User: This nanobody is designed against a PepSY domain-containing protein from Alteromonadales. How does it sit?

Target: MRTLLFTMVLLSSFISSYSLAHSSHGHMNDNAAISVVIKSAKQMTFKDFGYAVGQLPESWKNITVADVTVFSVTGGVYIVSATNAEDKKTLYFQIADDGEVMAVSESSTFK

Starting nanobody: EVQLVESGGGLVEAGGSLRLSCVASGLTFDDYNMAWFRQVPGQEREFVSHIRVDGDSTYYADSVKGRFTISRDNAKNAMYLQMNELKPDDTAVYYCAAISAKFLFSIRAGLYDFWGQGTQVTVSS

This is the structural model for those sequences.
């Protein structure tokens, strides 16, 4: 699976294509997972085409790699935390092996 | 006992509209984010749309974006799906589902705590 595929699925909701050059055998790596989270958090601040999607405050556009940490990897599924110090909030992103963001939660536990 | 009951399905010609309703009982509706999923026989349930407890934070699958609108009325313990510009590919059983409000959204059916029994939507060409 190409990293571009999972990014394009998420990004097609928000107009932009994202090109991430490499992934092997459907596995994410830490840097790719962090990149997905930064992009996803930023996209969640934009209004959707024709509909309001404003799921995150604008301050989430400012998170960087320093704010994002791989929390766990189990069976190819990444849980990645992103901490927004301005809002004093941490969110957890569950990312599939192909890079798809499956869920975003205020809790590190996904069942 | 928690119950989610869908209604509003039916037969409609391509290009037409339907409005689905989901009425919840036995739960504190304001503690749950709500979603619609759909299922075609022989396939897994497919995410359609999600709405948070605030009624304003929505998320849509790409295949329905711009055509479907999710809404909720917390005073009535109800969620709705307005489906416009219906296509034969929208034919499916539509399910109402509830998930802890701790999730901003989820496209994975396995994370949802409660489900309705579904309502059939059939779009003819």

Expert: Mainly through CDR3. Numbering each chain sequentially, binder residues K102, L104, F105 and I107 form backbone hydrogen bonds along the target's M102 to E106 stretch, much like an added strand. Binder F103 and L111 rest against target F110, L104 against target L91, and F105 against target M44. All structures and binding effects here are computed, not measured.

User: With that as the template, what does F105V/R108I/G110E do?

Expert: It ranks far worse, with no reliable pose. Valine may be too short to cover target M44 and V104 as F105 does, but the loss of R108 against target M102, or the new glutamate, could also matter.

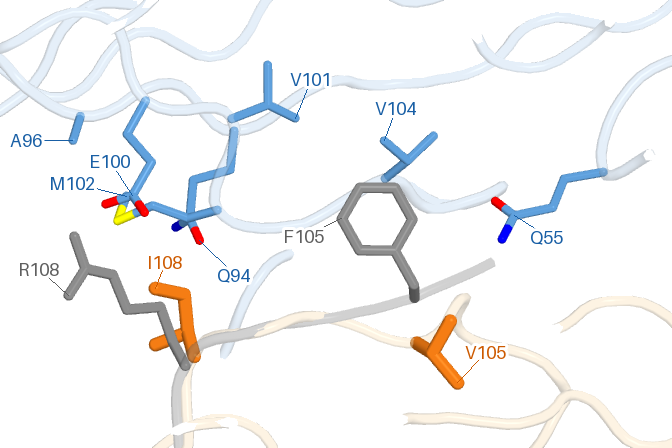
F105V and R108I overlaid on the template's pose near target V101, M102 and V104, with old side chains gray, new ones orange and target residues blue. Each close-up shows one of several predicted models, with close polar atoms joined by dashes; the text goes by what most predictions agree on, which may be fewer bonds.

User: And Y59R/L104Q?

Expert: This mutant falls far behind in the prediction and cannot be placed with confidence. Y59 only grazes target Q55, whereas L104 nestles against target L91 and V104, so a polar glutamine there is the likelier problem.

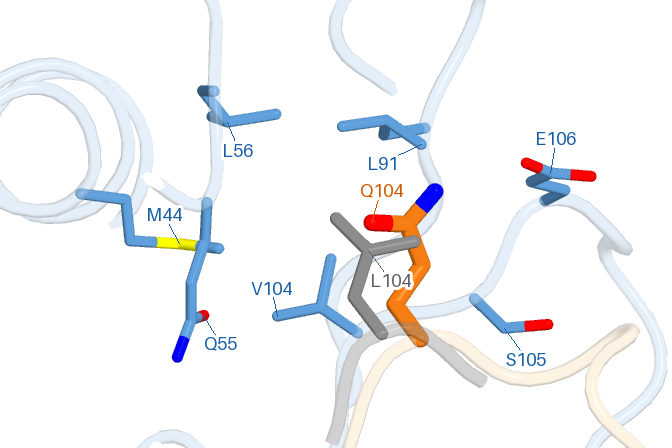
L104Q overlaid on the template's pose near target L91 and V104.

User: What about Y59S/F105L/Y112R?

Expert: It is predicted to destabilize the complex greatly, leaving the pose uncertain. Of the replaced residues, only F105 has substantial target contacts, though Y59 and Y112 might support the nanobody's own shape.

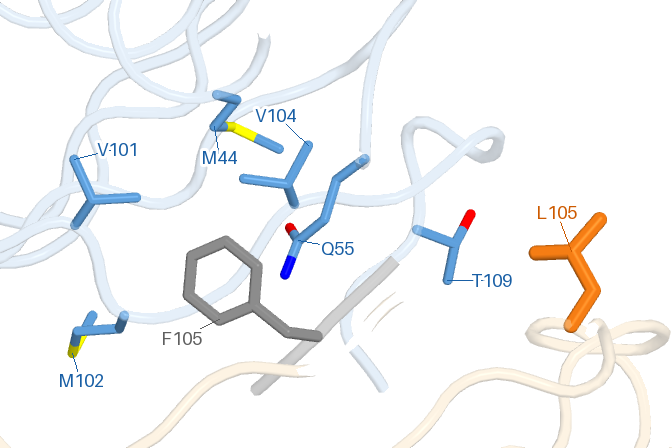
F105L overlaid on the template's pose near target M44 and V104.

User: How does K102Y/F103I/F105H fare?

Expert: Far worse in the ranking, with no dependable pose. It removes the phenyl rings lying against target F110 and M44 and changes a residue bonded to target E106, so the cause cannot be singled out.

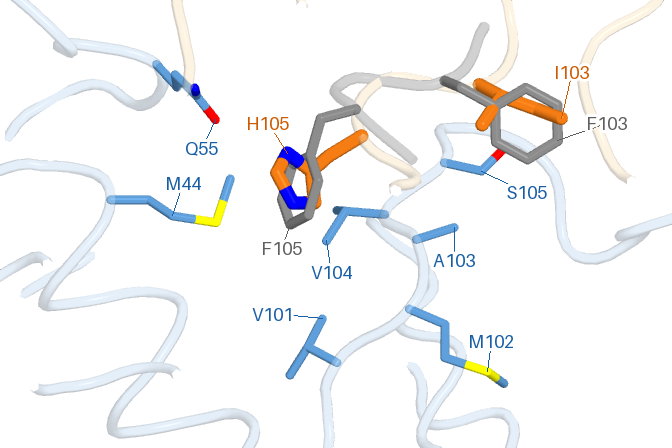
F105H and F103I overlaid on the template's pose along target V101 to S105.

User: And F105W/I107R/R108N?

Expert: This is predicted to boost binding greatly and becomes the template. W105 gives up target M44 but spreads across target V101 to V104. Where isoleucine merely leans on target E100, R107 forms a salt bridge. N108 hydrogen-bonds to target Q94 and adds a backbone bond to target M102. Binder Y60 loses target Y51. All the replacements look useful, but their shares are unknown.

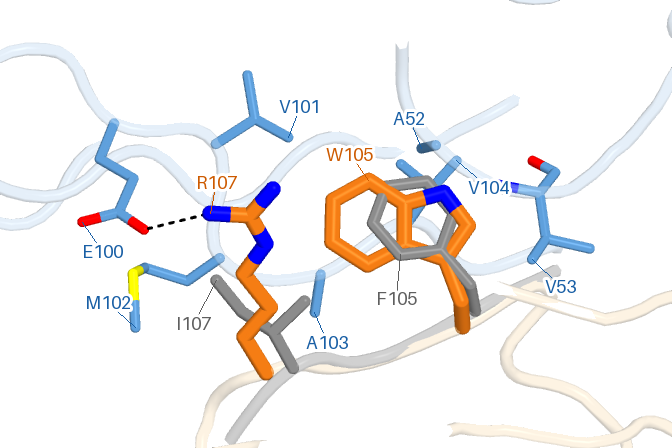
F105W and I107R beside target E100 to V104.

User: What does W105L/G110D do?

Expert: It ranks about level, so the template stays. L105 covers less than tryptophan but keeps target A103 and V104 and the backbone bond. D110 loses the glycine's backbone bond to target K111, while binder L104 gains target M44, perhaps compensating. In this setting, position 105 need not be aromatic.

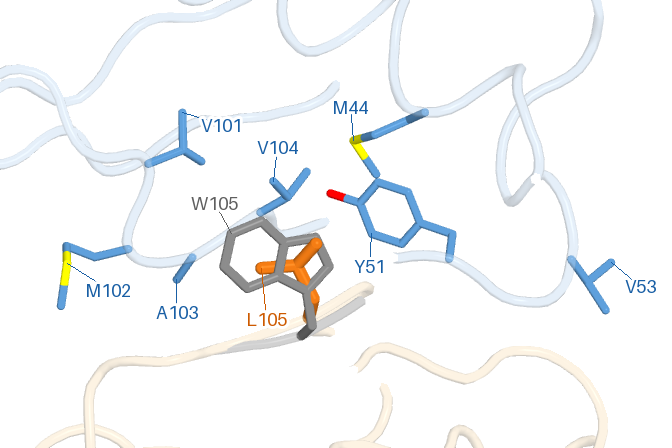
W105L near target M44, A103 and V104.

User: And W105D/G110R?

Expert: Predicted binding is sharply diminished, and no convincing pose emerges. Aspartate would put a charge on the nonpolar patch that tryptophan covers, and arginine would bring positive charge near target K111. Either could hurt.

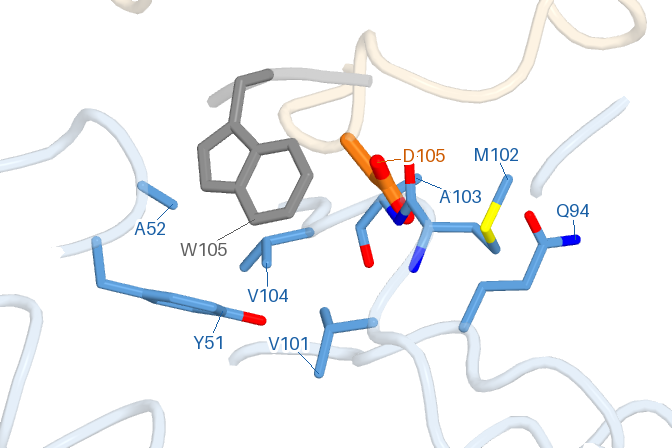
W105D overlaid on the template's pose near target V101 to V104.

User: What about F103L/S106V?

Expert: It comes out far behind in the prediction, without a trustworthy pose. Leucine may fill the space by target A103, S105 and F110 less well than a flat ring, and branched valine may crowd target A103.

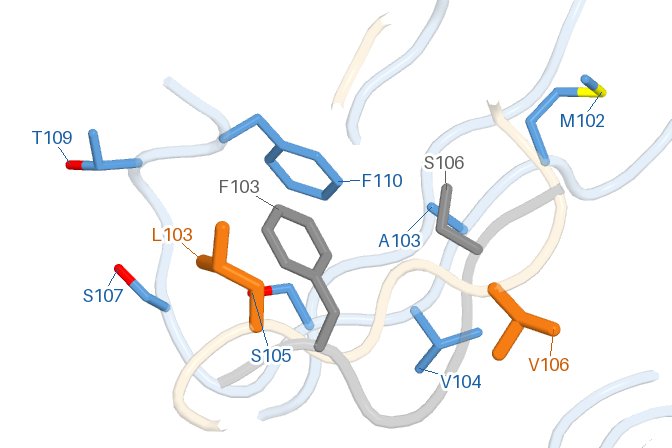
F103L and S106V overlaid on the template's pose near target A103, S105 and F110.

User: How about Y59V/F103L/W105F?

Expert: This mutant ranks far worse. L103 still meets target S105 and F110 but loses A103, and F105 retains only its backbone bond to target V104. V59 trades target Y51 for A52, and binder N108 and L111 also shed contacts. The thinner packing plausibly explains the drop.

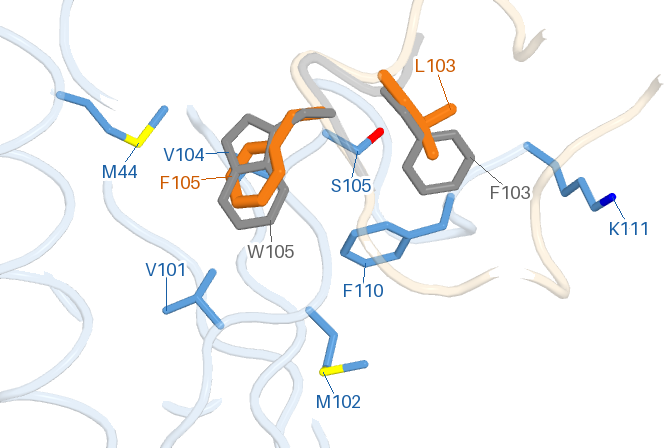
W105F and F103L near target V104, S105 and F110.

User: And T58E/L111R?

Expert: The complex is predicted to be strongly destabilized, with no settled pose. T58 only brushes target V53, while L111 lies against target F110 and K111, where arginine would replace a greasy contact with a charge beside a lysine.

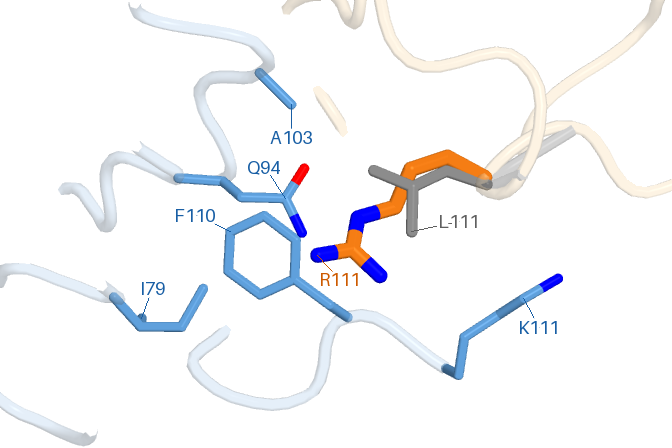
L111R overlaid on the template's pose near target F110 and K111.

User: What does K102E/S106A/A109P do?

Expert: It comes out ahead in the prediction and is the new template. The pose shifts, and E102 keeps the backbone bond to target E106 while adding contact with target S107. A106 touches the target more lightly than serine, and binder L111 loses target K111. P109 makes no lasting contact; it might stiffen the loop, but the contacts leave the gain largely unexplained.

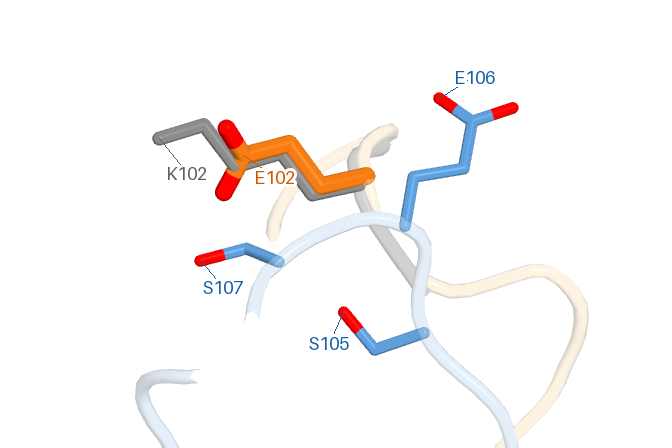
K102E near target S105, E106 and S107, with the old binder overlaid on the new pose.

User: And T58V/L111F?

Expert: It ranks far worse. V58 loses threonine's faint contacts, while F111 reaches target Q94 and A103 as well as F110. The pose moves, so the larger ring may displace the loop; more contact need not mean a better fit.

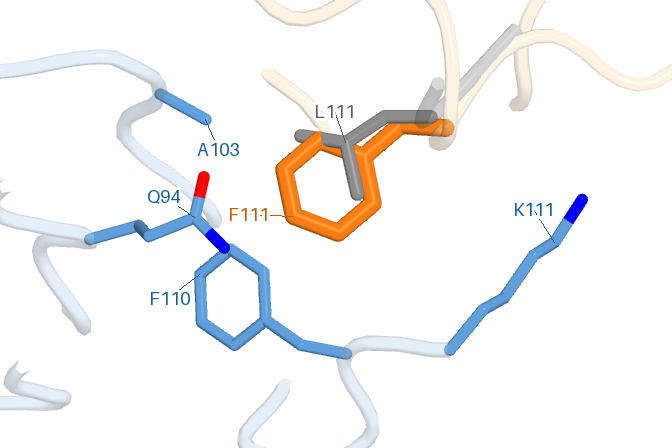
L111F near target Q94, A103 and F110.

User: What about S100G/D113E?

Expert: This pair is predicted to stabilize the complex and is carried forward. Neither position holds a steady target contact before or after. However, the pose shifts and binder R52 gains a salt bridge to target E106, suggesting an indirect effect through loop shape.

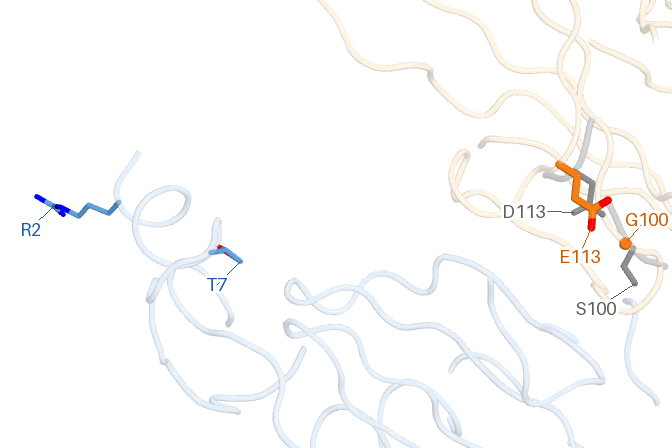
D113E and S100G, shown with target R2 and T7.

User: How does L104I/W105F fare?

Expert: It ranks worse. I104 loses target L91 and E106, and F105 loses target M102, as the pose shifts and both meet target M44. The backbone bonds survive and binder R107 gains contact with target M102, so side-chain fit is the likely weakness.

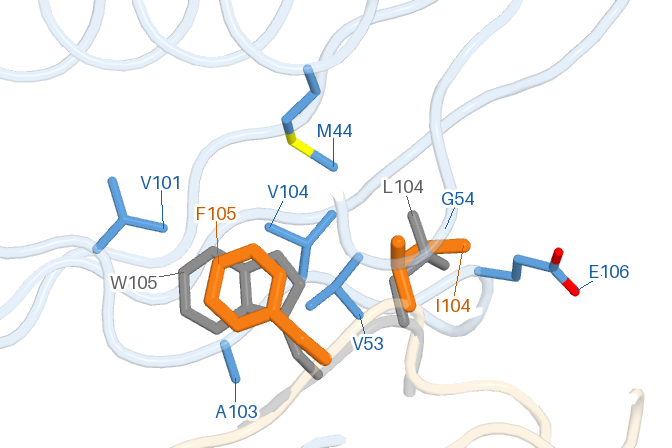
W105F and L104I near target M44, V101 and V104.

User: And R52N/A106M/G110R?

Expert: The prediction puts it far behind. N52 loses the salt bridge to target E106, R110 loses the backbone bond to target K111, and M106 merely skims target M102. In the shifted pose, binder E102, L104 and W105 all lose some packing. New bonds, including a salt bridge from binder K65 to target D48, apparently cannot compensate.

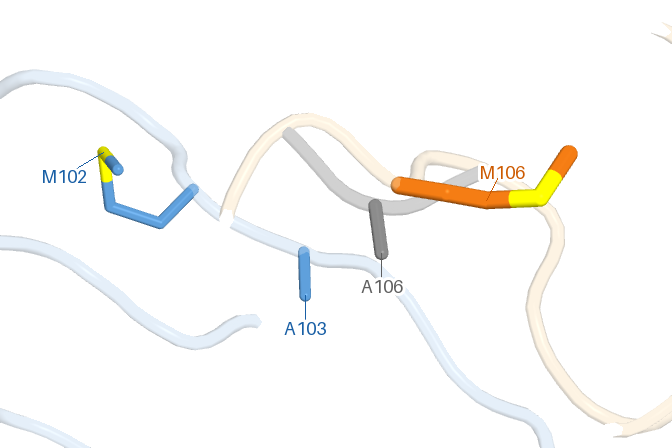
A106M beside target M102 and A103.

User: What about S57Q/F103L/L104V?

Expert: It is predicted to diminish binding greatly, and its pose is unreliable. S57 hardly meets target Q55, so suspicion falls on the smaller side chains at 103 and 104, which may not reach as well toward target F110 and L91.

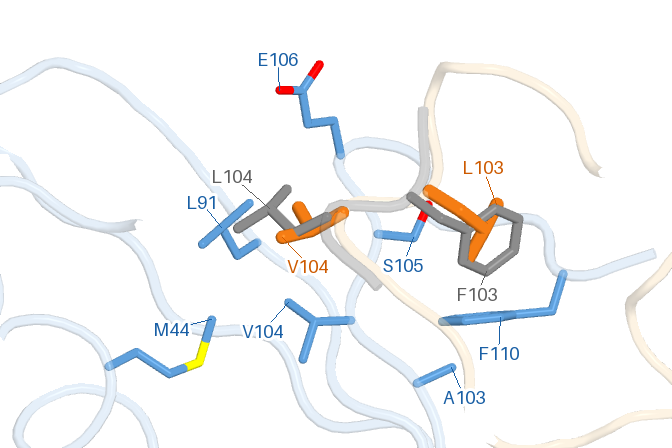
L104V and F103L near target L91, V104 and F110.

User: And Y59R/F103Q/L104G?

Expert: It ranks far worse, with no credible pose. Y59 has only a glancing contact with target Q55. Glutamine makes position 103 polar and glycine removes the side chain at 104, probably stripping away central hydrophobic packing.

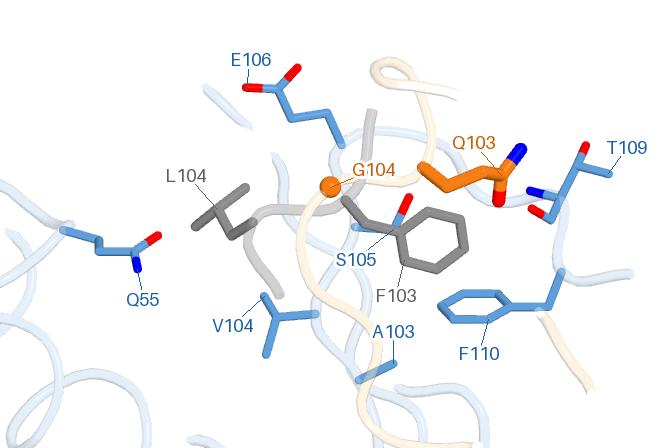
L104G and F103Q overlaid on the template's pose near target A103 to E106 and F110.

User: Which design is best overall?

Expert: The template carrying S100G/K102E/F105W/S106A/I107R/R108N/A109P/D113E. It ranks far better than the start, with a confidently predicted interface.

Its sequence: EVQLVESGGGLVEAGGSLRLSCVASGLTFDDYNMAWFRQVPGQEREFVSHIRVDGDSTYYADSVKGRFTISRDNAKNAMYLQMNELKPDDTAVYYCAAIGAEFLWARNPGLYEFWGQGTQVTVSS

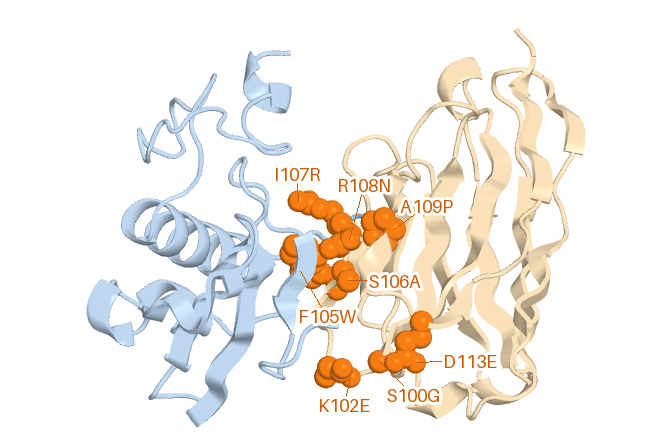
The final complex, with the target pale blue, the binder pale orange and side chains that differ from the start as orange spheres.

User: What does this target want from a binder?

Expert: The predictions favor a CDR3 whose backbone pairs with target M102, V104 and E106, flanked by well-fitted hydrophobic side chains: F103 and L111 against target F110, L104 against target L91, and W105 across target V101 to V104, where leucine can also serve. Around these, they favor polar partners: R107 for target E100, N108 for target Q94 and R52 for target E106.

They disfavor replacing F103, L104 or L111, putting polar residues at 105, enlarging 106, or placing arginine at 110. Every mutant changes several positions, so these preferences are inferred from combinations.